Biochemist: The target is an ABM domain-containing protein, with this sequence: MTLKQPVTHLAFIRASSGRSAELGARLRDLLEPSLRTPGCLSFTVQRSQADADLWLLSGSWQDQQAMSGYFASPTLEVFGELVQAQVVSSLDLHTFD

The starting antibody Fv, numbered sequentially along each chain, is: VH: QVQLQESGPGLVKPSETLSLTCTVSGFFSLLIYDHWVRQAPGKGLEWLGVIVLGGGTYYNTPFTSRLTISVDTSKNQFSLKLSSVTAADTAVYYCARDLRPLYEHWGQGTLVTVSS VL: EIVLTQSPDFQSVTPKEKVTITCRASQSVEKYQHWYQQKPDQSPKLLIKHKSQLQSGIPSRFSGSGSGTDFTLTINSLEAEDAATYYCQQTHYSQRTFGQGTKLEIK

Here is the predicted structure of the unmutated complex.
Amino acid sequence: MTLKQPVTHLAFIRASSGRSAELGARLRDLLEPSLRTPGCLSFTVQRSQADADLWLLSGSWQDQQAMSGYFASPTLEVFGELVQAQVVSSLDLHTFD
Amino acid sequence: QVQLQESGPGLVKPSETLSLTCTVSGFFSLLIYDHWVRQAPGKGLEWLGVIVLGGGTYYNTPFTSRLTISVDTSKNQFSLKLSSVTAADTAVYYCARDLRPLYEHWGQGTLVTVSS
Amino acid sequence: EIVLTQSPDFQSVTPKEKVTITCRASQSVEKYQHWYQQKPDQSPKLLIKHKSQLQSGIPSRFSGSGSGTDFTLTINSLEAEDAATYYCQQTHYSQRTFGQGTKLEIK
Repeated sequence: MTLKQPVTHLAFIRASSGRSAELGARLRDLLEPSLRTPGCLSFTVQRSQADADLWLLSGSWQDQQAMSGYFASPTLEVFGELVQAQVVSSLDLHTFD
Repeated sequence: QVQLQESGPGLVKPSETLSLTCTVSGFFSLLIYDHWVRQAPGKGLEWLGVIVLGGGTYYNTPFTSRLTISVDTSKNQFSLKLSSVTAADTAVYYCARDLRPLYEHWGQGTLVTVSS
Repeated sequence: EIVLTQSPDFQSVTPKEKVTITCRASQSVEKYQHWYQQKPDQSPKLLIKHKSQLQSGIPSRFSGSGSGTDFTLTINSLEAEDAATYYCQQTHYSQRTFGQGTKLEIK
């Protein structure tokens, strides 16, 4: 039997110098696919008010299986492309239950 | 350059737990997905599961009750445990690291035989 | 559960001829279909990612095409070193699956 315990992730993503607008546009493109992912309760993309290069992705999921499935899905492949192209300089991911 | 190496016992008795470790060297990436895949002798490839950034796991459905994948970041290792094995679990076991969008890196594989 | 069905299971082929291997998915996997080559006693090797993206170091005689549910791997002038088993894979769903494999042998 699987217990339904909501879980949350916060991803702090830093754009490389001069790439923040490009990063933001691509991160916002994740919003609709992420919201349509099974088990997604909420998903947001926000930029830091004090630091124009810093972005926050927040997601809440109905349980751990849903969040792990999302991270294993192809939805994040565009983010891998941004990392390879050095649009992203750092990633700091936190998960909560 | 990335190198993966599987290690662990090559022979496991029925009903016991199969335990393997994959050691990764020569690499750094922001997006790391670590997989286990197996191949029974003369058969095709069977994906077992993945451990993703943040430590979450996602397993192939038939294995959800028997499979555990874990990571030891201090040793750059990830591990497989498969409980209650039978002869049907005899296979070459591969570890692989997926570096999106970069190409996957595979270990050389290690044969595990389940026999009395 | 996504099933990938490859055709043929086995083919004996003449060098320099064109070879076509197909893969059909039971549901759409969009572009998230890949081809692997596995030679005896070796680890699988990714040939083509996202149905048609040839990987670095893979000879140009290999190509891939397809849409949604139907995918094709083509070897335009078969060489002896191409004798291997070829696997279709999908990653559209988090439950990754492989096709059953297609074994190519040289006549």

Structural biologist: All the structures and binding changes here are predicted by computation rather than measured.

Biochemist: How does heavy Y58H + light Y32F fare?

Structural biologist: Heavy Y58, in CDR-H2, rests against target Q65 and G69, and light Y32, in CDR-L1, against target P74 and E77. The mutant scores below the starting design. It has no reliable pose, so I can't apportion the loss.

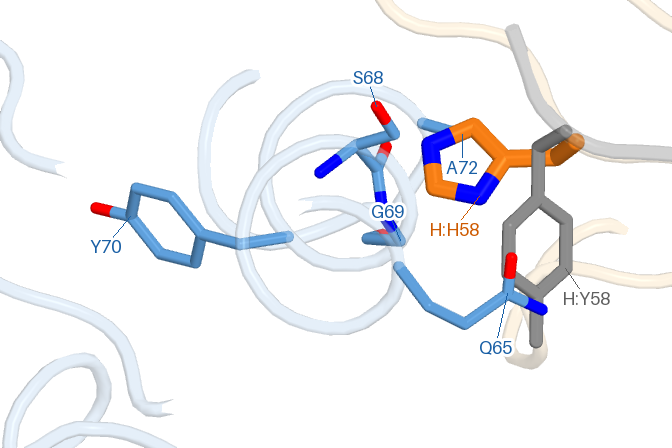
Heavy Y58H is overlaid on the earlier pose near target Q65, S68, G69 and A72, with the old side chain gray, the new one orange and target residues blue. Only one of the repeated predictions is pictured each time, with dashes for its possible hydrogen bonds; the discussion ignores those that don't recur across predictions.

Biochemist: And heavy Y58H alone?

Structural biologist: This replaces only the tyrosine on target Q65 and G69, and the calculation strongly disfavors it. The placement is again uncertain, but a smaller, more polar ring may cover that stretch of helix poorly.

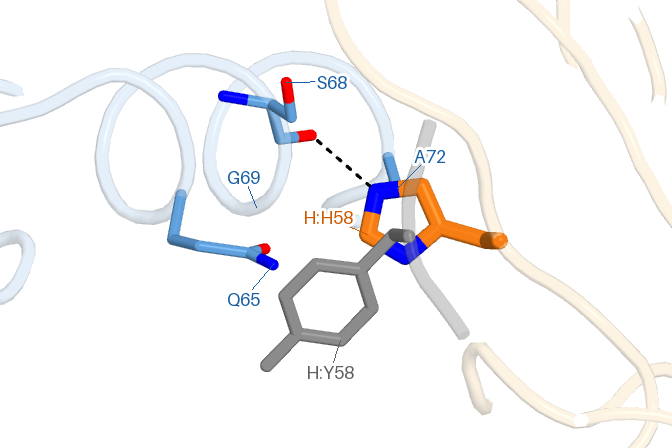
Heavy Y58H is shown with target Q65, S68, G69 and A72.

Biochemist: What about light T91V + S94L, in CDR-L3?

Structural biologist: Light T91 only grazes target P74 and E77, while light S94 sits against target G69 and hydrogen-bonds to its backbone. The pair scores below the start. No dependable contacts emerge, though leucine's side chain cannot supply that hydrogen bond, which may contribute.

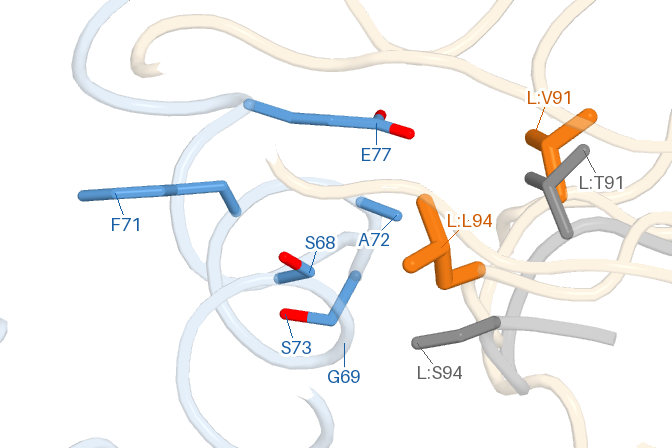
Light T91V + S94L is overlaid on the earlier pose near target G69, A72, S73 and E77.

Biochemist: And light S94F + R96I?

Structural biologist: That replaces the same serine on target G69, along with an arginine that brushes target A72. It is disfavored relative to the start. With no trustworthy pose and two changes together, the cause stays open.

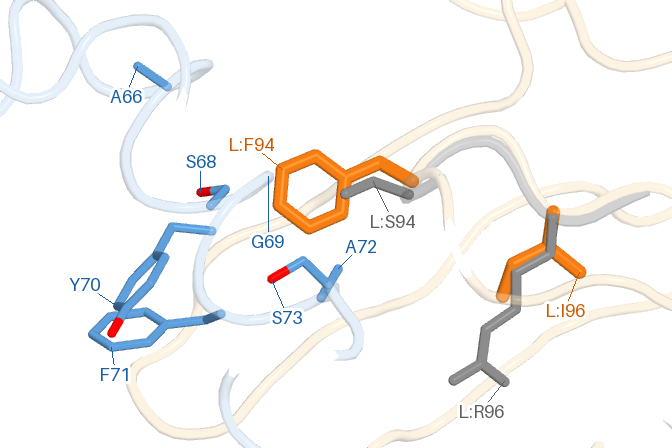
Light S94F + R96I is overlaid on the earlier pose near target G69, F71, A72 and S73.

Biochemist: What happens with heavy R100S + light H92F?

Structural biologist: Heavy R100, in CDR-H3, hydrogen-bonds to the backbone of target S73 and lies against E77 and G80. Light H92 just reaches target P74. The mutant scores above the start and becomes the working design. Heavy S100 keeps only the contact with target E77, light F92 still skims target P74, and heavy Y58 takes over from heavy V52 against target A72. These contacts don't explain the gain, and neither change can be credited alone.

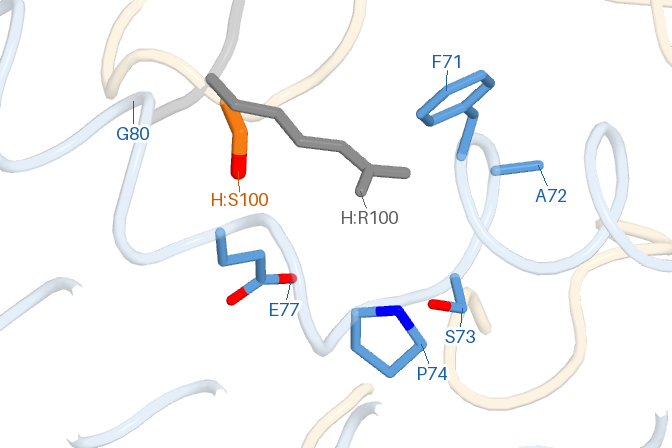
Heavy R100S is shown with target S73, P74, E77 and G80.

Biochemist: From there, what does light S94G do?

Structural biologist: The serine bonds to the backbone of target G69 and now lies against A72 as well. Glycine scores below the working design. It makes only glancing contact with target G69, A72 and S73, so the lost hydrogen bond, or a looser loop, probably matters.

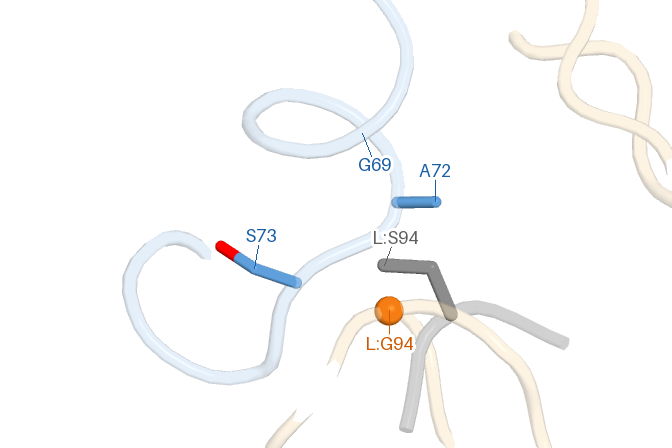
Light S94G is shown with target G69, A72 and S73.

Biochemist: How about light Y32V?

Structural biologist: The tyrosine lies across target P74 and E77. The calculation disfavors valine, which hardly reaches either residue. A backbone hydrogen bond from heavy T57 to target S68 also disappears. Aromatic rings stack well on proline, and a short branched side chain probably can't substitute.

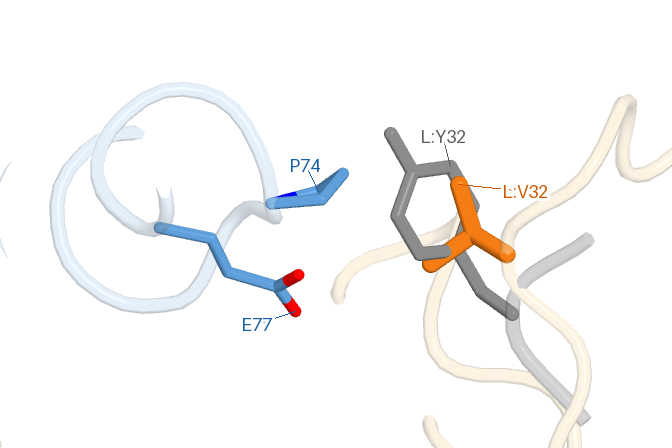
Light Y32V is shown with target P74 and E77.

Biochemist: And heavy Y33Q, in CDR-H1?

Structural biologist: Heavy Y33 hydrogen-bonds to the backbone of target F71. This mutant scores below the working design. Glutamine keeps that bond and adds contact with target A72, but the pose shifts, parting heavy L30 from target S90 and light S94 from target A72. The rigid ring may help set the binder's orientation.

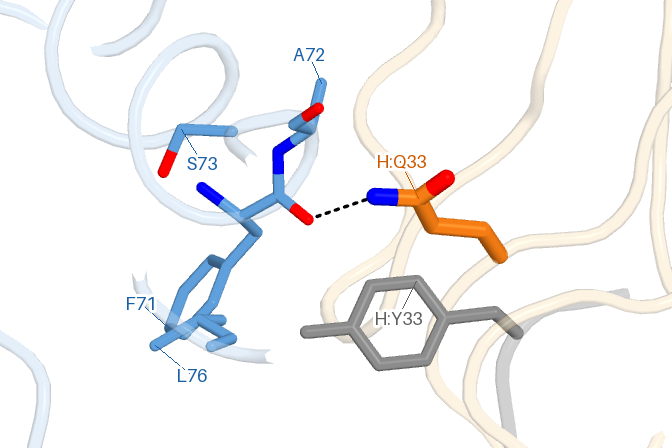
Heavy Y33Q is shown with target F71, A72, S73 and L76.

Biochemist: What comes of heavy Y58H + light S94G?

Structural biologist: In the working design, heavy Y58 spans target Q65, S68, G69 and A72, and light S94 bonds to target G69. The combination scores far below it. There is no reliable pose to inspect, but the result agrees with each change being disfavored separately.

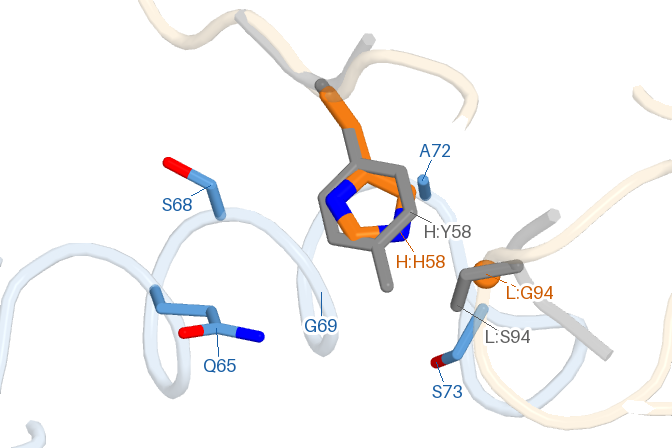
Heavy Y58H + light S94G is shown with target Q65, S68, G69, A72 and S73.

Biochemist: And heavy L102S?

Structural biologist: This CDR-H3 leucine leans on target Q84. Serine is disfavored and makes no lasting target contact. The binder shifts, so heavy F27, L31 and I32 meet target V83, while heavy L30 leaves target V83 and S90 and heavy T57 loses its bond to target S68. The leucine's bulk may have steadied the earlier arrangement.

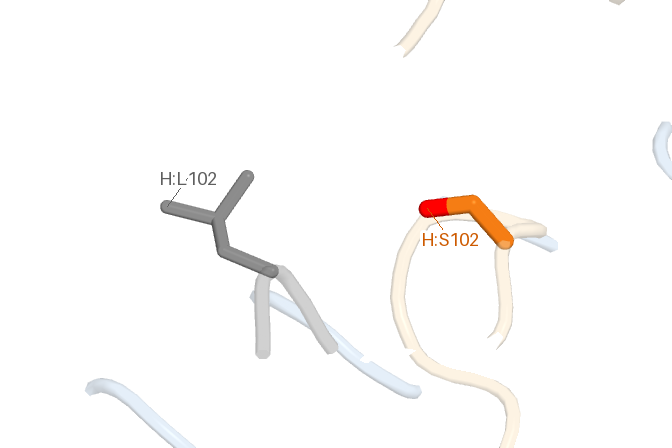
Heavy L102S is shown with the old binder overlaid on the new pose and no target residue near enough to draw.

Biochemist: What does heavy Y58F do?

Structural biologist: It removes just the hydroxyl from the ring covering target Q65, S68, G69 and A72. The mutant scores below the working design. Phenylalanine keeps all those contacts but Q65, and some packing is gained elsewhere, yet the bonds from heavy T57 to target S68 and light S94 to target G69 are lost. The hydroxyl may help align these neighbors.

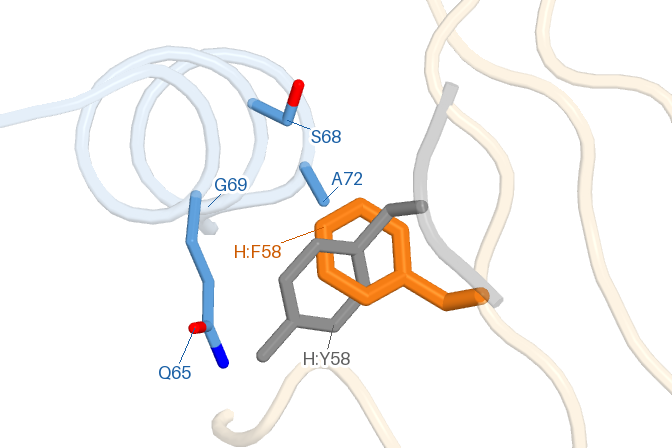
Heavy Y58F is shown with target Q65, S68, G69 and A72.

Biochemist: How about heavy G56I?

Structural biologist: This CDR-H2 glycine has no consistent contact with the target. The calculation strongly favors isoleucine, so it joins the working design. The new side chain settles against target S68 and F71, and heavy L53 gains contact with target L91. It likely fills vacant space beside the target's phenylalanine, burying nonpolar surface.

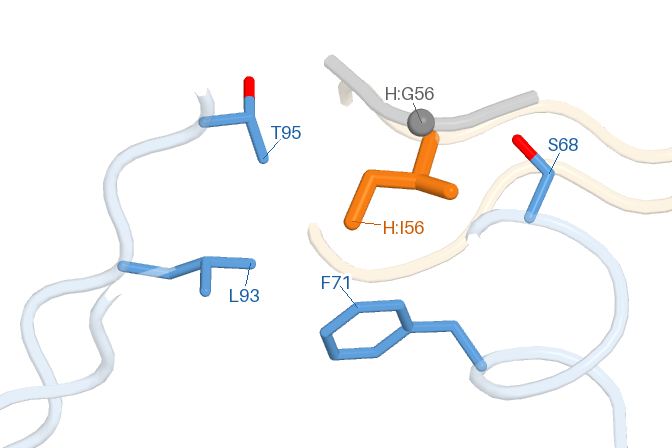
Heavy G56I is shown with target S68, F71, L93 and T95.

Biochemist: And light Y93T?

Structural biologist: This CDR-L3 tyrosine makes no stable target contact. The mutant scores about level with the working design and isn't carried forward. Threonine doesn't engage the target either, which probably explains the tolerance. Heavy Y58 loses contact with target Q65, apparently at little cost.

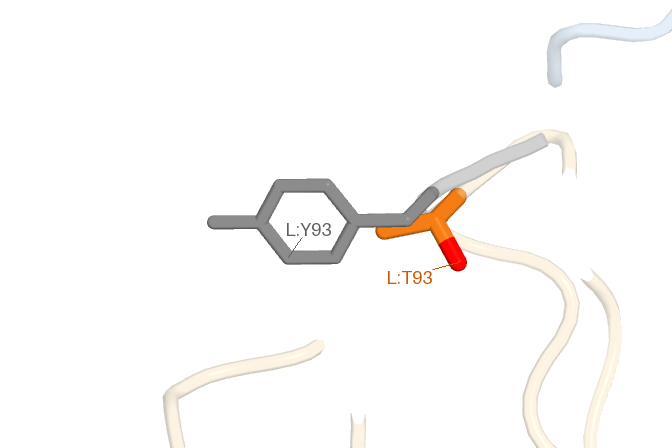
Light Y93T is shown with no target residue near enough to draw.

Biochemist: What about heavy L31T?

Structural biologist: The leucine, in CDR-H1, rests on target F79. Threonine is disfavored by the calculation and holds no regular contact with the target. It is presumably too short and polar to pair with that aromatic ring.

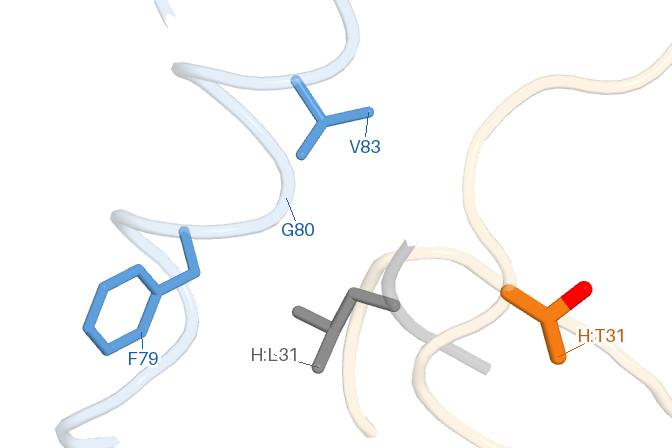
Heavy L31T is shown with target F79, G80 and V83.

Biochemist: And light S94Y?

Structural biologist: The serine now bonds to the backbone of both target G69 and S73, and fits against G69 and A72. Tyrosine scores far below it. Both bonds vanish, leaving faint contact with target G69 and A72. Its hydroxyl probably sits too far out to reach the same backbone atoms.

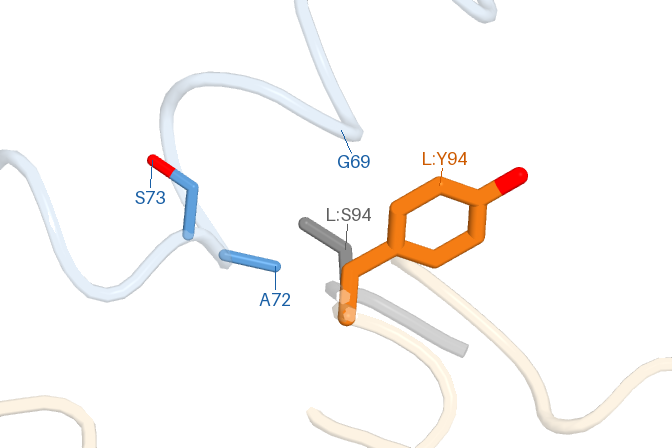
Light S94Y is shown with target G69, A72 and S73.

Biochemist: Which design comes out best overall?

Structural biologist: The one carrying heavy G56I + heavy R100S + light H92F. It scores far above the start, and its interface is predicted with confidence. Its sequence is: VH: QVQLQESGPGLVKPSETLSLTCTVSGFFSLLIYDHWVRQAPGKGLEWLGVIVLGGITYYNTPFTSRLTISVDTSKNQFSLKLSSVTAADTAVYYCARDLSPLYEHWGQGTLVTVSS VL: EIVLTQSPDFQSVTPKEKVTITCRASQSVEKYQHWYQQKPDQSPKLLIKHKSQLQSGIPSRFSGSGSGTDFTLTINSLEAEDAATYYCQQTFYSQRTFGQGTKLEIK

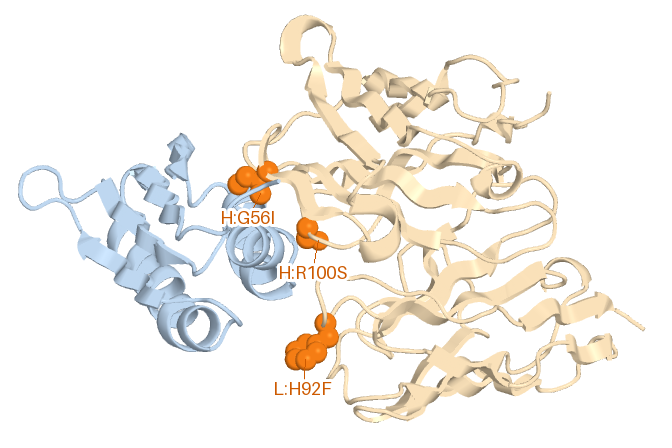
The final complex is shown with the target pale blue, the binder pale orange, and heavy I56, heavy S100 and light F92 as orange spheres.

Biochemist: So what does this target want from a binder?

Structural biologist: The predictions favor close packing and hydrogen bonds to the backbone along target S68 to S73. That means a hydrophobic side chain such as isoleucine at heavy 56 against target F71, tyrosine at heavy 58 across the helix, and tyrosine at heavy 33 and a small serine at light 94 to bond to the target's backbone. Farther along, they favor light Y32 over target P74 and E77, heavy L31 on target F79, and keeping leucine at heavy 102. Heavy S100 and light F92 are supported only as a pair, while light 93 tolerates threonine.

They argue against histidine or even phenylalanine at heavy 58, glycine or bulky residues at light 94, and trading the contacting rings and leucines for smaller side chains.